Nanobody Mutations at a Helical Surface of GrdX

The target is the GrdX protein of Zhaonella formicivorans, or possibly one domain of it, and the binder is a nanobody.

Target sequence: MNTRCITNNPLVIKKGLPNIEPVDGNILSVLLAVESEILKGFKLLSHPMSSSIRPDIGPYKTILLSADAGDVDPESMHIIYSSIEYTENLLKNNTGAHWSKESLEDFQFIDLDIIQNFI

Starting nanobody sequence: QVQLQESGGGLVQAGGSLRLSCAASGSDSIIKVMGWYRQAPGKQREFVAISRNEAIAYAGSVKGRFTISRDNAKNTVYLQMNSLEPEDTAVYYCNVFENNIDYWGQGTQVTVSA

Folding the sequences together gives this model.
Amino acid sequence: MNTRCITNNPLVIKKGLPNIEPVDGNILSVLLAVESEILKGFKLLSHPMSSSIRPDIGPYKTILLSADAGDVDPESMHIIYSSIEYTENLLKNNTGAHWSKESLEDFQFIDLDIIQNFI
Amino acid sequence: QVQLQESGGGLVQAGGSLRLSCAASGSDSIIKVMGWYRQAPGKQREFVAISRNEAIAYAGSVKGRFTISRDNAKNTVYLQMNSLEPEDTAVYYCNVFENNIDYWGQGTQVTVSA
Repeated sequence: MNTRCITNNPLVIKKGLPNIEPVDGNILSVLLAVESEILKGFKLLSHPMSSSIRPDIGPYKTILLSADAGDVDPESMHIIYSSIEYTENLLKNNTGAHWSKESLEDFQFIDLDIIQNFI
Repeated sequence: QVQLQESGGGLVQAGGSLRLSCAASGSDSIIKVMGWYRQAPGKQREFVAISRNEAIAYAGSVKGRFTISRDNAKNTVYLQMNSLEPEDTAVYYCNVFENNIDYWGQGTQVTVSA
């Protein structure tokens, strides 16, 4: 596997692939886990905000990282810092939507669909 | 608009230490992402250290010798440079990343003699 897959999405986790690394929590939990890996020298292979669904609306996120660490990548740092700041600001102003099971499953599918050709 | 003022550079013998400081002004809030880069003569600017709150990373070449720290009340970032080597000779630049914009200081010269 040439990638690591950091995700809170149950549909992605159920794929059972060896490169999938589950995160408990919301989108911000995923972003913070990814930041930790970037600071260890792993690079972003997908953009955290590639979905048109805002992080205060859709609760799931799957992010791809390089399999090997190297020197810390400043571009990856800038992208993850911007993504964290954007997400924190939106979540601060939002008490959270309550979604039906069907809506949650739709969000899971949309997130998987964005990245499925790369996992 | 963020403005950056570095200080603390100078000439030091190999094995010595220096502490760089960089004060940031012009932001309405605490600046979260601050760091250090350097550029040796004839080389590209390279990453040295970065801090977002308590999340810190270093370039491999300086890890264990350099320490980044910050004083959020003063919007000031520091770089403690220990066990300096001649290869550390460079202009050191303070960096702030805010709202998708990189801000750079004027740079401070660090020269490490053998």

The site on GrdX is almost entirely helical. One stretch contributes L32, E35, S36 and L39, another contributes P74, M77, H78, Y81, S82, I84, E85 and E88, and V72 lies in a loop. The surface thus mixes hydrophobic and aromatic side chains with acidic and polar ones.

Residues are numbered sequentially along each chain, without an antibody numbering scheme. Every mutation is made in the nanobody, and each variant is compared with the reference, the best design so far, which is initially the starting sequence. All structures and binding outcomes are computed, and none has been tested by experiment.

1. F97S replaces a CDR3 phenylalanine that packs against the target's H78 and Y81. The mutation is predicted to weaken binding greatly, and no reliable complex emerges. Serine is small and polar, so it probably cannot cover the two target rings as a phenyl group does.

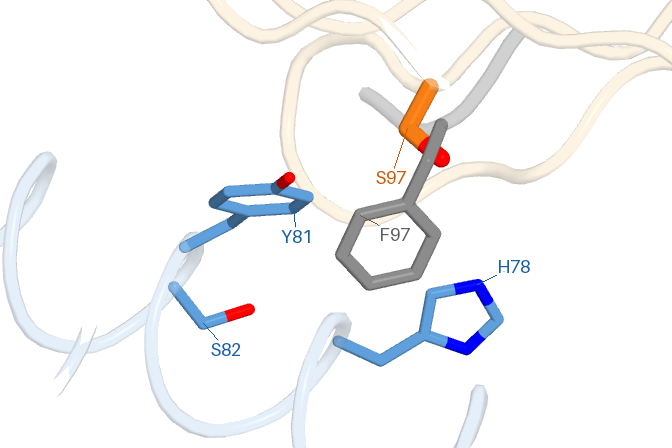
F97S overlaid on the reference pose near target H78, Y81 and S82, with the old side chain gray, the new one orange and target residues blue, as in all close-ups. Only one of the repeated predictions is pictured each time, with dashes for its possible hydrogen bonds; the text goes by what most predictions agree on, which may be fewer bonds.

2. R52Y alters a CDR2 arginine that lies against the target's E35 and Y81 and forms a salt bridge with E35. This variant is a far poorer predicted binder, with no dependable placement on GrdX. Tyrosine can stack and donate a hydrogen bond, but it likely lacks the charge and flexibility needed to pair with the glutamate.

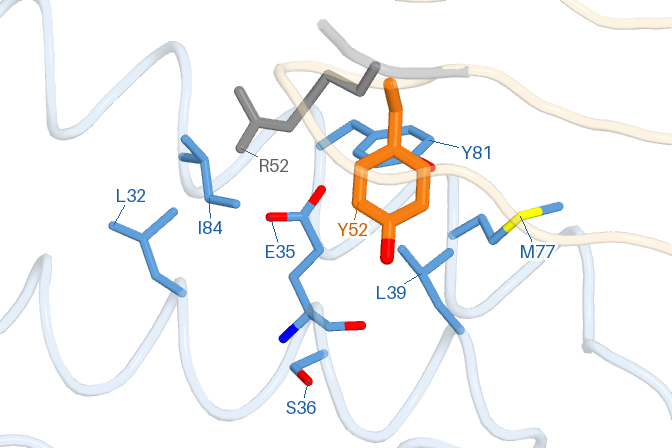
R52Y overlaid on the reference pose, with target residues including E35, M77 and Y81.

3. Y58A removes a CDR2 aromatic ring that only grazes the target's V72. The modelled interaction gets much weaker, and the binding mode becomes uncertain. So marginal a contact does not explain the loss, although the tyrosine may help support the nanobody's own structure.

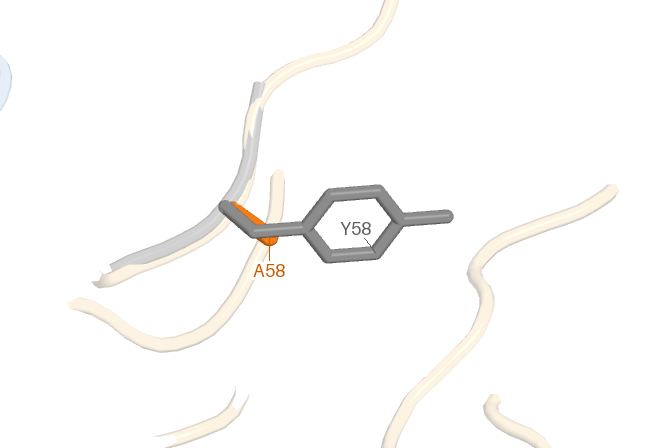
Y58A overlaid on the reference pose, with no target residue near enough to be drawn.

4. D102L exchanges a CDR3 aspartate, hydrogen-bonded to the target's H78, for leucine. The change is predicted to diminish binding sharply and leaves no trustworthy pose. Leucine is roughly similar in shape but has no side-chain acceptor, which suggests that the histidine needs a polar partner here.

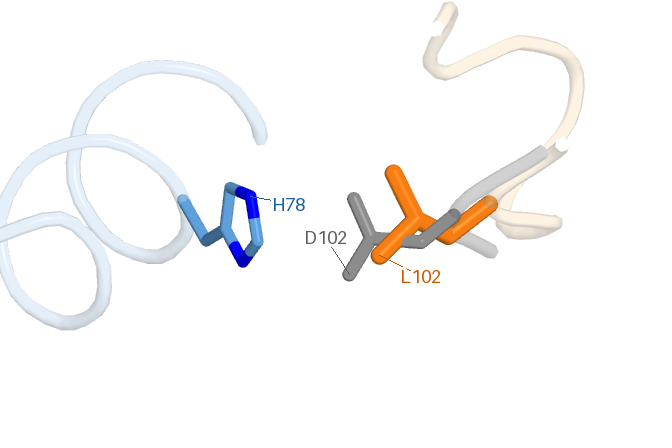
D102L overlaid on the reference pose beside target H78.

5. F97G removes the whole side chain that rests on the target's H78 and Y81. The result is a much poorer predicted binder whose position on GrdX cannot be established. As with serine, lost aromatic packing is the likely cause, and glycine may also loosen the base of CDR3.

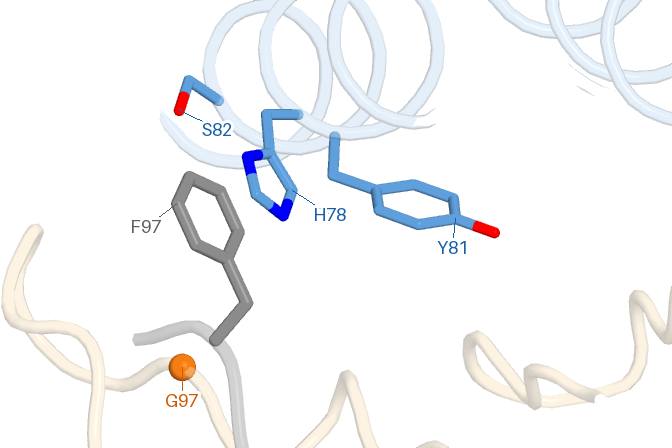
F97G overlaid on the reference pose near target H78, Y81 and S82.

6. D102T puts threonine in place of the aspartate that hydrogen-bonds to the target's H78. Predicted binding weakens severely, and the model settles on no convincing arrangement. Since threonine has a hydroxyl, polarity alone appears insufficient, and the charge or reach of the carboxylate probably matters.

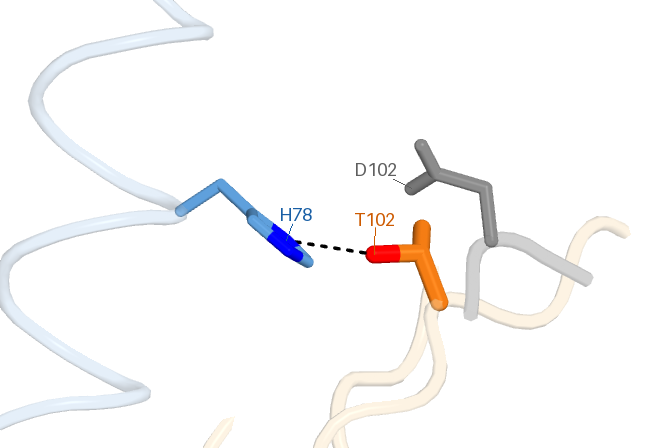
D102T beside target H78.

7. N100S shortens a CDR3 residue that forms a hydrogen bond with the target's S82. The mutation is predicted to strengthen binding, and this variant becomes the reference. The new serine bonds to the same partner, so the contacts offer no clear explanation. A compact hydroxyl may simply make the bond with less strain than the longer amide.

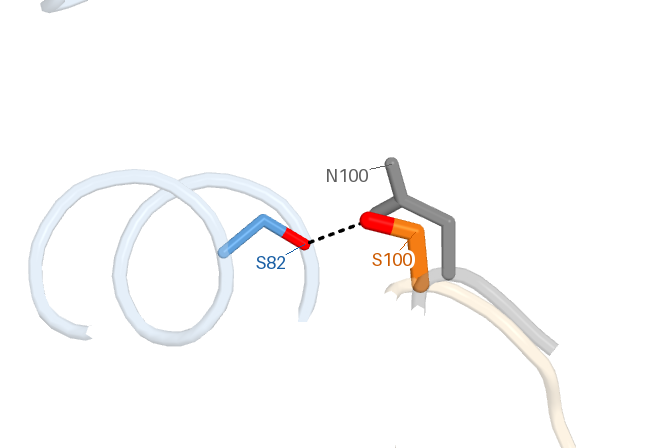
N100S beside target S82.

8. R52W substitutes tryptophan for the arginine, which in the current reference pairs with the target's E35 and packs against its Y81 and I84. The modelled interaction becomes far weaker, with no credible docking. As with tyrosine, a broad ring apparently cannot make up for the missing salt bridge, and its rigid bulk may fit poorly.

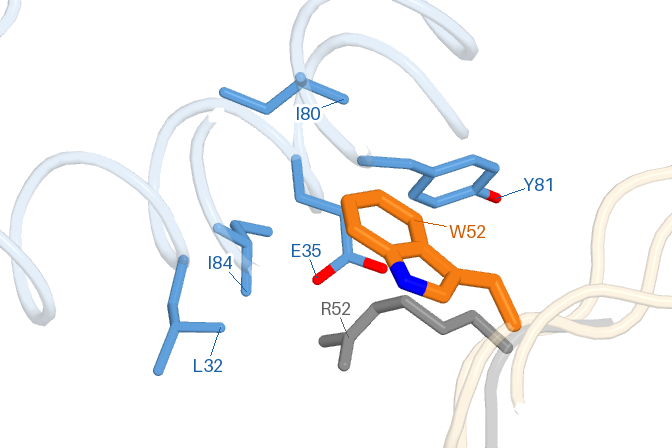
R52W overlaid on the reference pose, with target residues including E35, Y81 and I84.

9. A55K lengthens a CDR2 alanine that makes only slight contact with the target's E35 and L39. This variant is a better predicted binder and takes over as the reference. The lysine lies along both residues, forms a salt bridge with E35, and hydrogen-bonds to the target's S36 and the backbone of its L32. Its flexible chain seems to carry a positive charge into a cluster of oxygen atoms that alanine cannot reach.

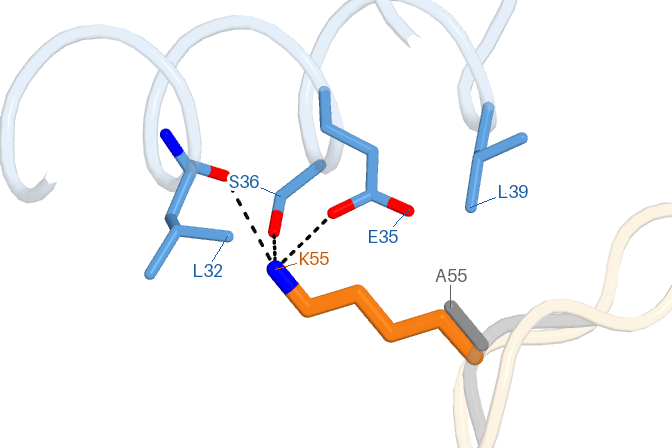
A55K with target L32, E35, S36 and L39.

10. I50T introduces a hydroxyl at a CDR2 position that packs against the target's M77 and Y81. Predicted binding is essentially unchanged, and the reference keeps isoleucine. Threonine retains the M77 contact and trades packing on Y81 for a hydrogen bond to it, while the nanobody's K55 loses its packing on target L39. These gains and losses plausibly cancel.

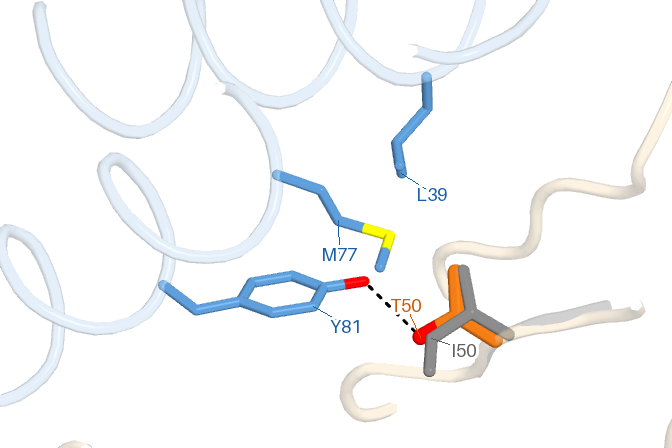
I50T with target L39, M77 and Y81.

11. E98L removes a negative charge from a CDR3 residue that just brushes the target's E85. The modelled interaction stays about as strong, so the mutation is not carried forward. Leucine is equally remote from E85, suggesting that this side chain is too peripheral for its charge to matter much.

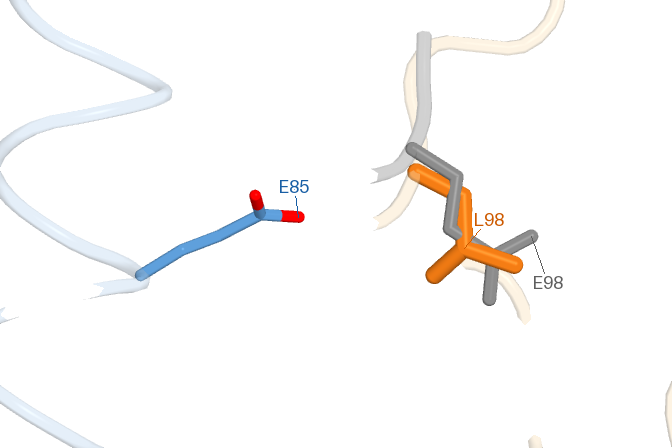
E98L near target E85.

12. F97L keeps a sizeable hydrophobic group where phenylalanine meets the target's H78 and Y81. The mutation is predicted to diminish binding heavily. Leucine packs on Y81 but no longer on H78, and the nanobody loses the hydrogen bonds from K55 to the target's L32 backbone and from S100 to target S82. Its S100 gains a backbone hydrogen bond to target E85, but its E98 moves close to that same like-charged residue. The flat ring therefore seems to set the seating of the wider interface in a way that leucine cannot.

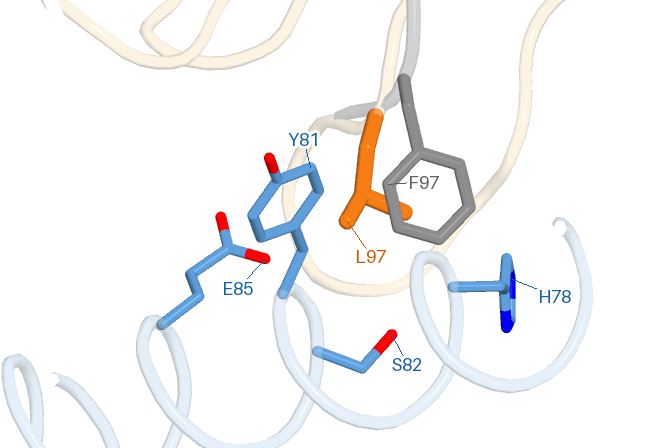
F97L with target H78, Y81, S82 and E85.

13. R52V places a short, branched residue where arginine contacts the target's E35, Y81 and I84 and supplies a salt bridge to E35. It is a far poorer predicted binder, lacking any well-defined pose. With both large and small neutral replacements faring badly, the likely requirement is arginine's combination of length and positive charge.

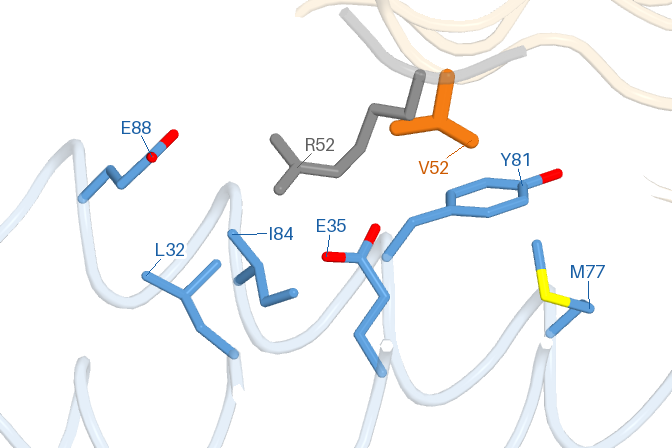
R52V with target residues including E35, Y81 and I84.

14. A57G deletes a CDR2 methyl group that packs against the target's L39. The change is predicted to boost binding, and it joins N100S and A55K in the reference. Glycine scarcely reaches L39, and the nanobody's K55 also stops packing on that residue, so the contacts do not account for the gain. Extra room or backbone freedom may let CDR2 settle more comfortably.

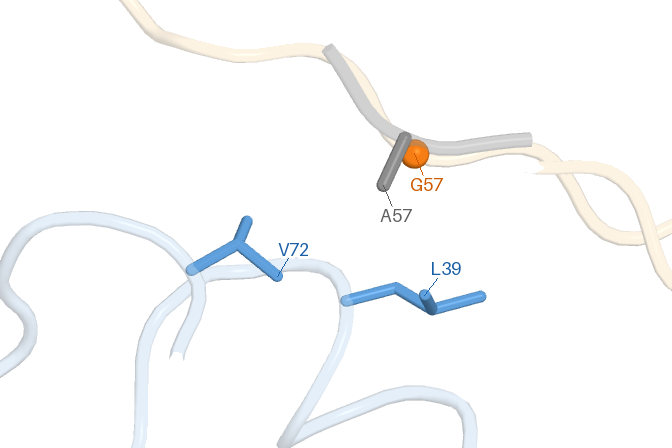
A57G with target L39 and V72.

15. K55I replaces the lysine that lies against the target's E35, forms a salt bridge with it, and hydrogen-bonds to target S36 and the L32 backbone. The modelled interaction gets much weaker, and the complex can no longer be predicted reliably. Isoleucine's side chain can make none of these polar bonds. Because earlier designs dock with alanine here, its branched bulk may be an additional burden.

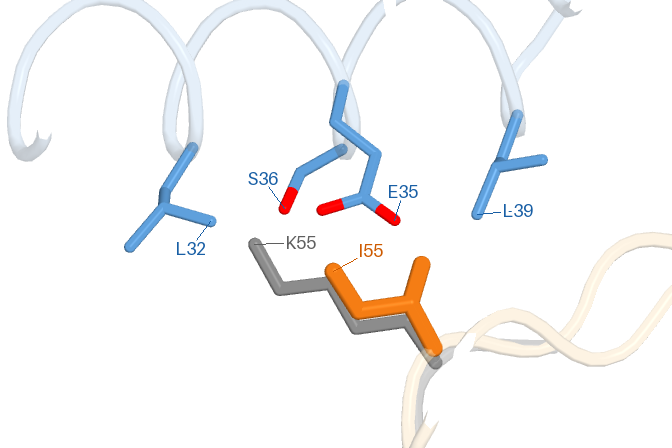
K55I overlaid on the reference pose with target L32, E35, S36 and L39.

16. G57K adds a long, charged side chain where glycine has only a glancing contact with the target's L39. This is predicted to weaken binding drastically, and no convincing pose remains. Together with the preference for glycine over alanine, the result suggests limited space. Repulsion from the target's nearby K40 could also contribute.

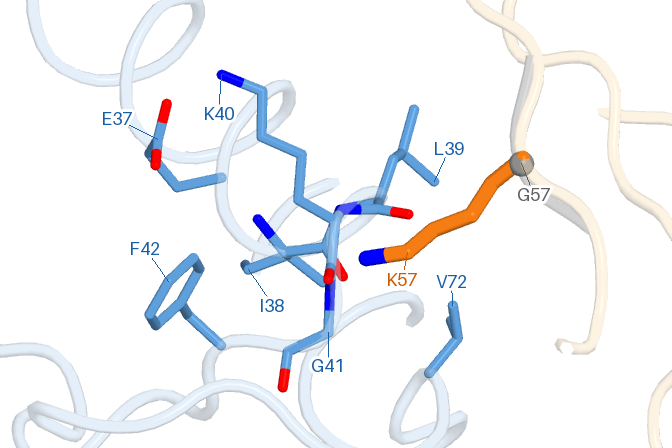
G57K overlaid on the reference pose, with target residues including L39, K40 and V72.

17. K55R preserves the positive charge of the residue that engages the target's E35, S36 and L32 backbone. The variant is a poorer predicted binder, and lysine is retained. Arginine keeps all these interactions and adds packing on L32, but the nanobody's N99 loses a backbone hydrogen bond to target E85. The larger guanidinium group may shift the nanobody enough to disturb CDR3.

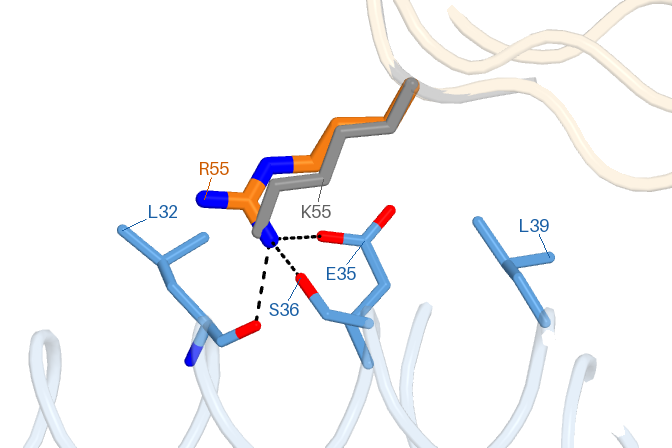
K55R with target L32, E35, S36 and L39.

18. F97A reduces the phenylalanine that packs on the target's H78 and Y81 to a methyl group. The modelled interaction is far weaker, and its geometry is unresolved. This agrees with the serine, glycine and leucine variants, all of which point to a need for an aromatic ring spanning both target residues.

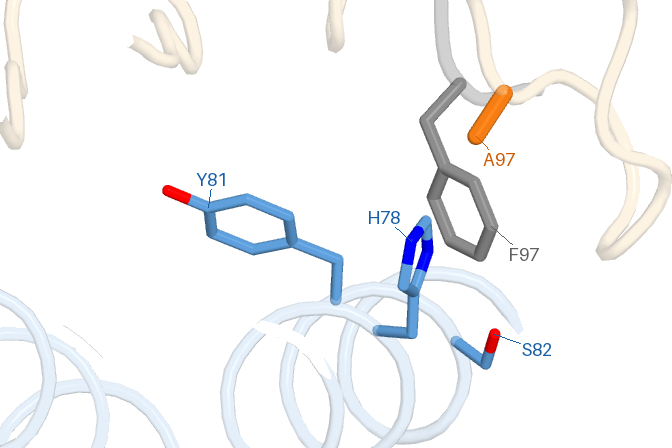
F97A overlaid on the reference pose near target H78, Y81 and S82.

The best design is variant 14, which carries N100S, A55K and A57G. It is a far better predicted binder than the starting nanobody, and its interface is modelled with confidence.

Final nanobody sequence: QVQLQESGGGLVQAGGSLRLSCAASGSDSIIKVMGWYRQAPGKQREFVAISRNEKIGYAGSVKGRFTISRDNAKNTVYLQMNSLEPEDTAVYYCNVFENSIDYWGQGTQVTVSA

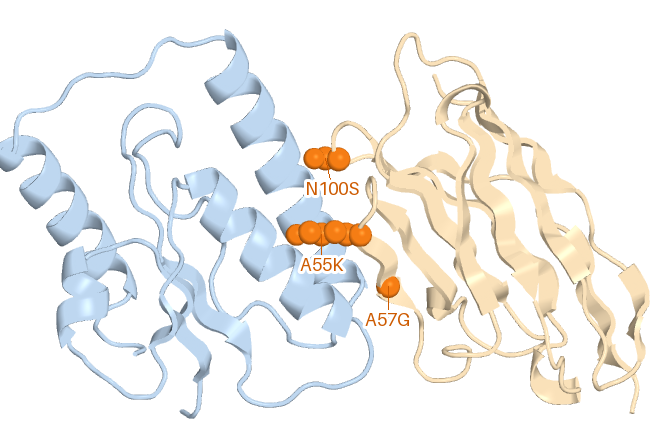
The final complex, with GrdX pale blue, the nanobody pale orange and the side chains that differ from the start shown as orange spheres.

The predictions favor a binder that combines aromatic packing on one GrdX helix with positive charge against the other. In CDR3, they favor phenylalanine at 97 against the target's H78 and Y81, aspartate at 102 for H78, and serine at 100 for target S82. In CDR2, they favor arginine at 52 and lysine at 55, both paired with the target's E35, along with glycine at 57 and retention of tyrosine at 58.

The nanobody's position 50 accepts isoleucine or threonine against target M77 and Y81, and its position 98 accepts glutamate or leucine. Other contacts persist but are not tested by mutation: the nanobody's K32 pairs with target E88, its V33 packs on target Y81, and its F47 packs on target V72 and M77. The final design also bonds to target E85 through the backbone of its N99.

The predictions disfavor smaller or aliphatic residues at nanobody position 97, neutral replacements at 52 or 102, a long side chain at 57, and truncation at 58. At 55 they strongly disfavor isoleucine, and even arginine falls short of lysine, so keeping the charge does not guarantee the same modelled fit.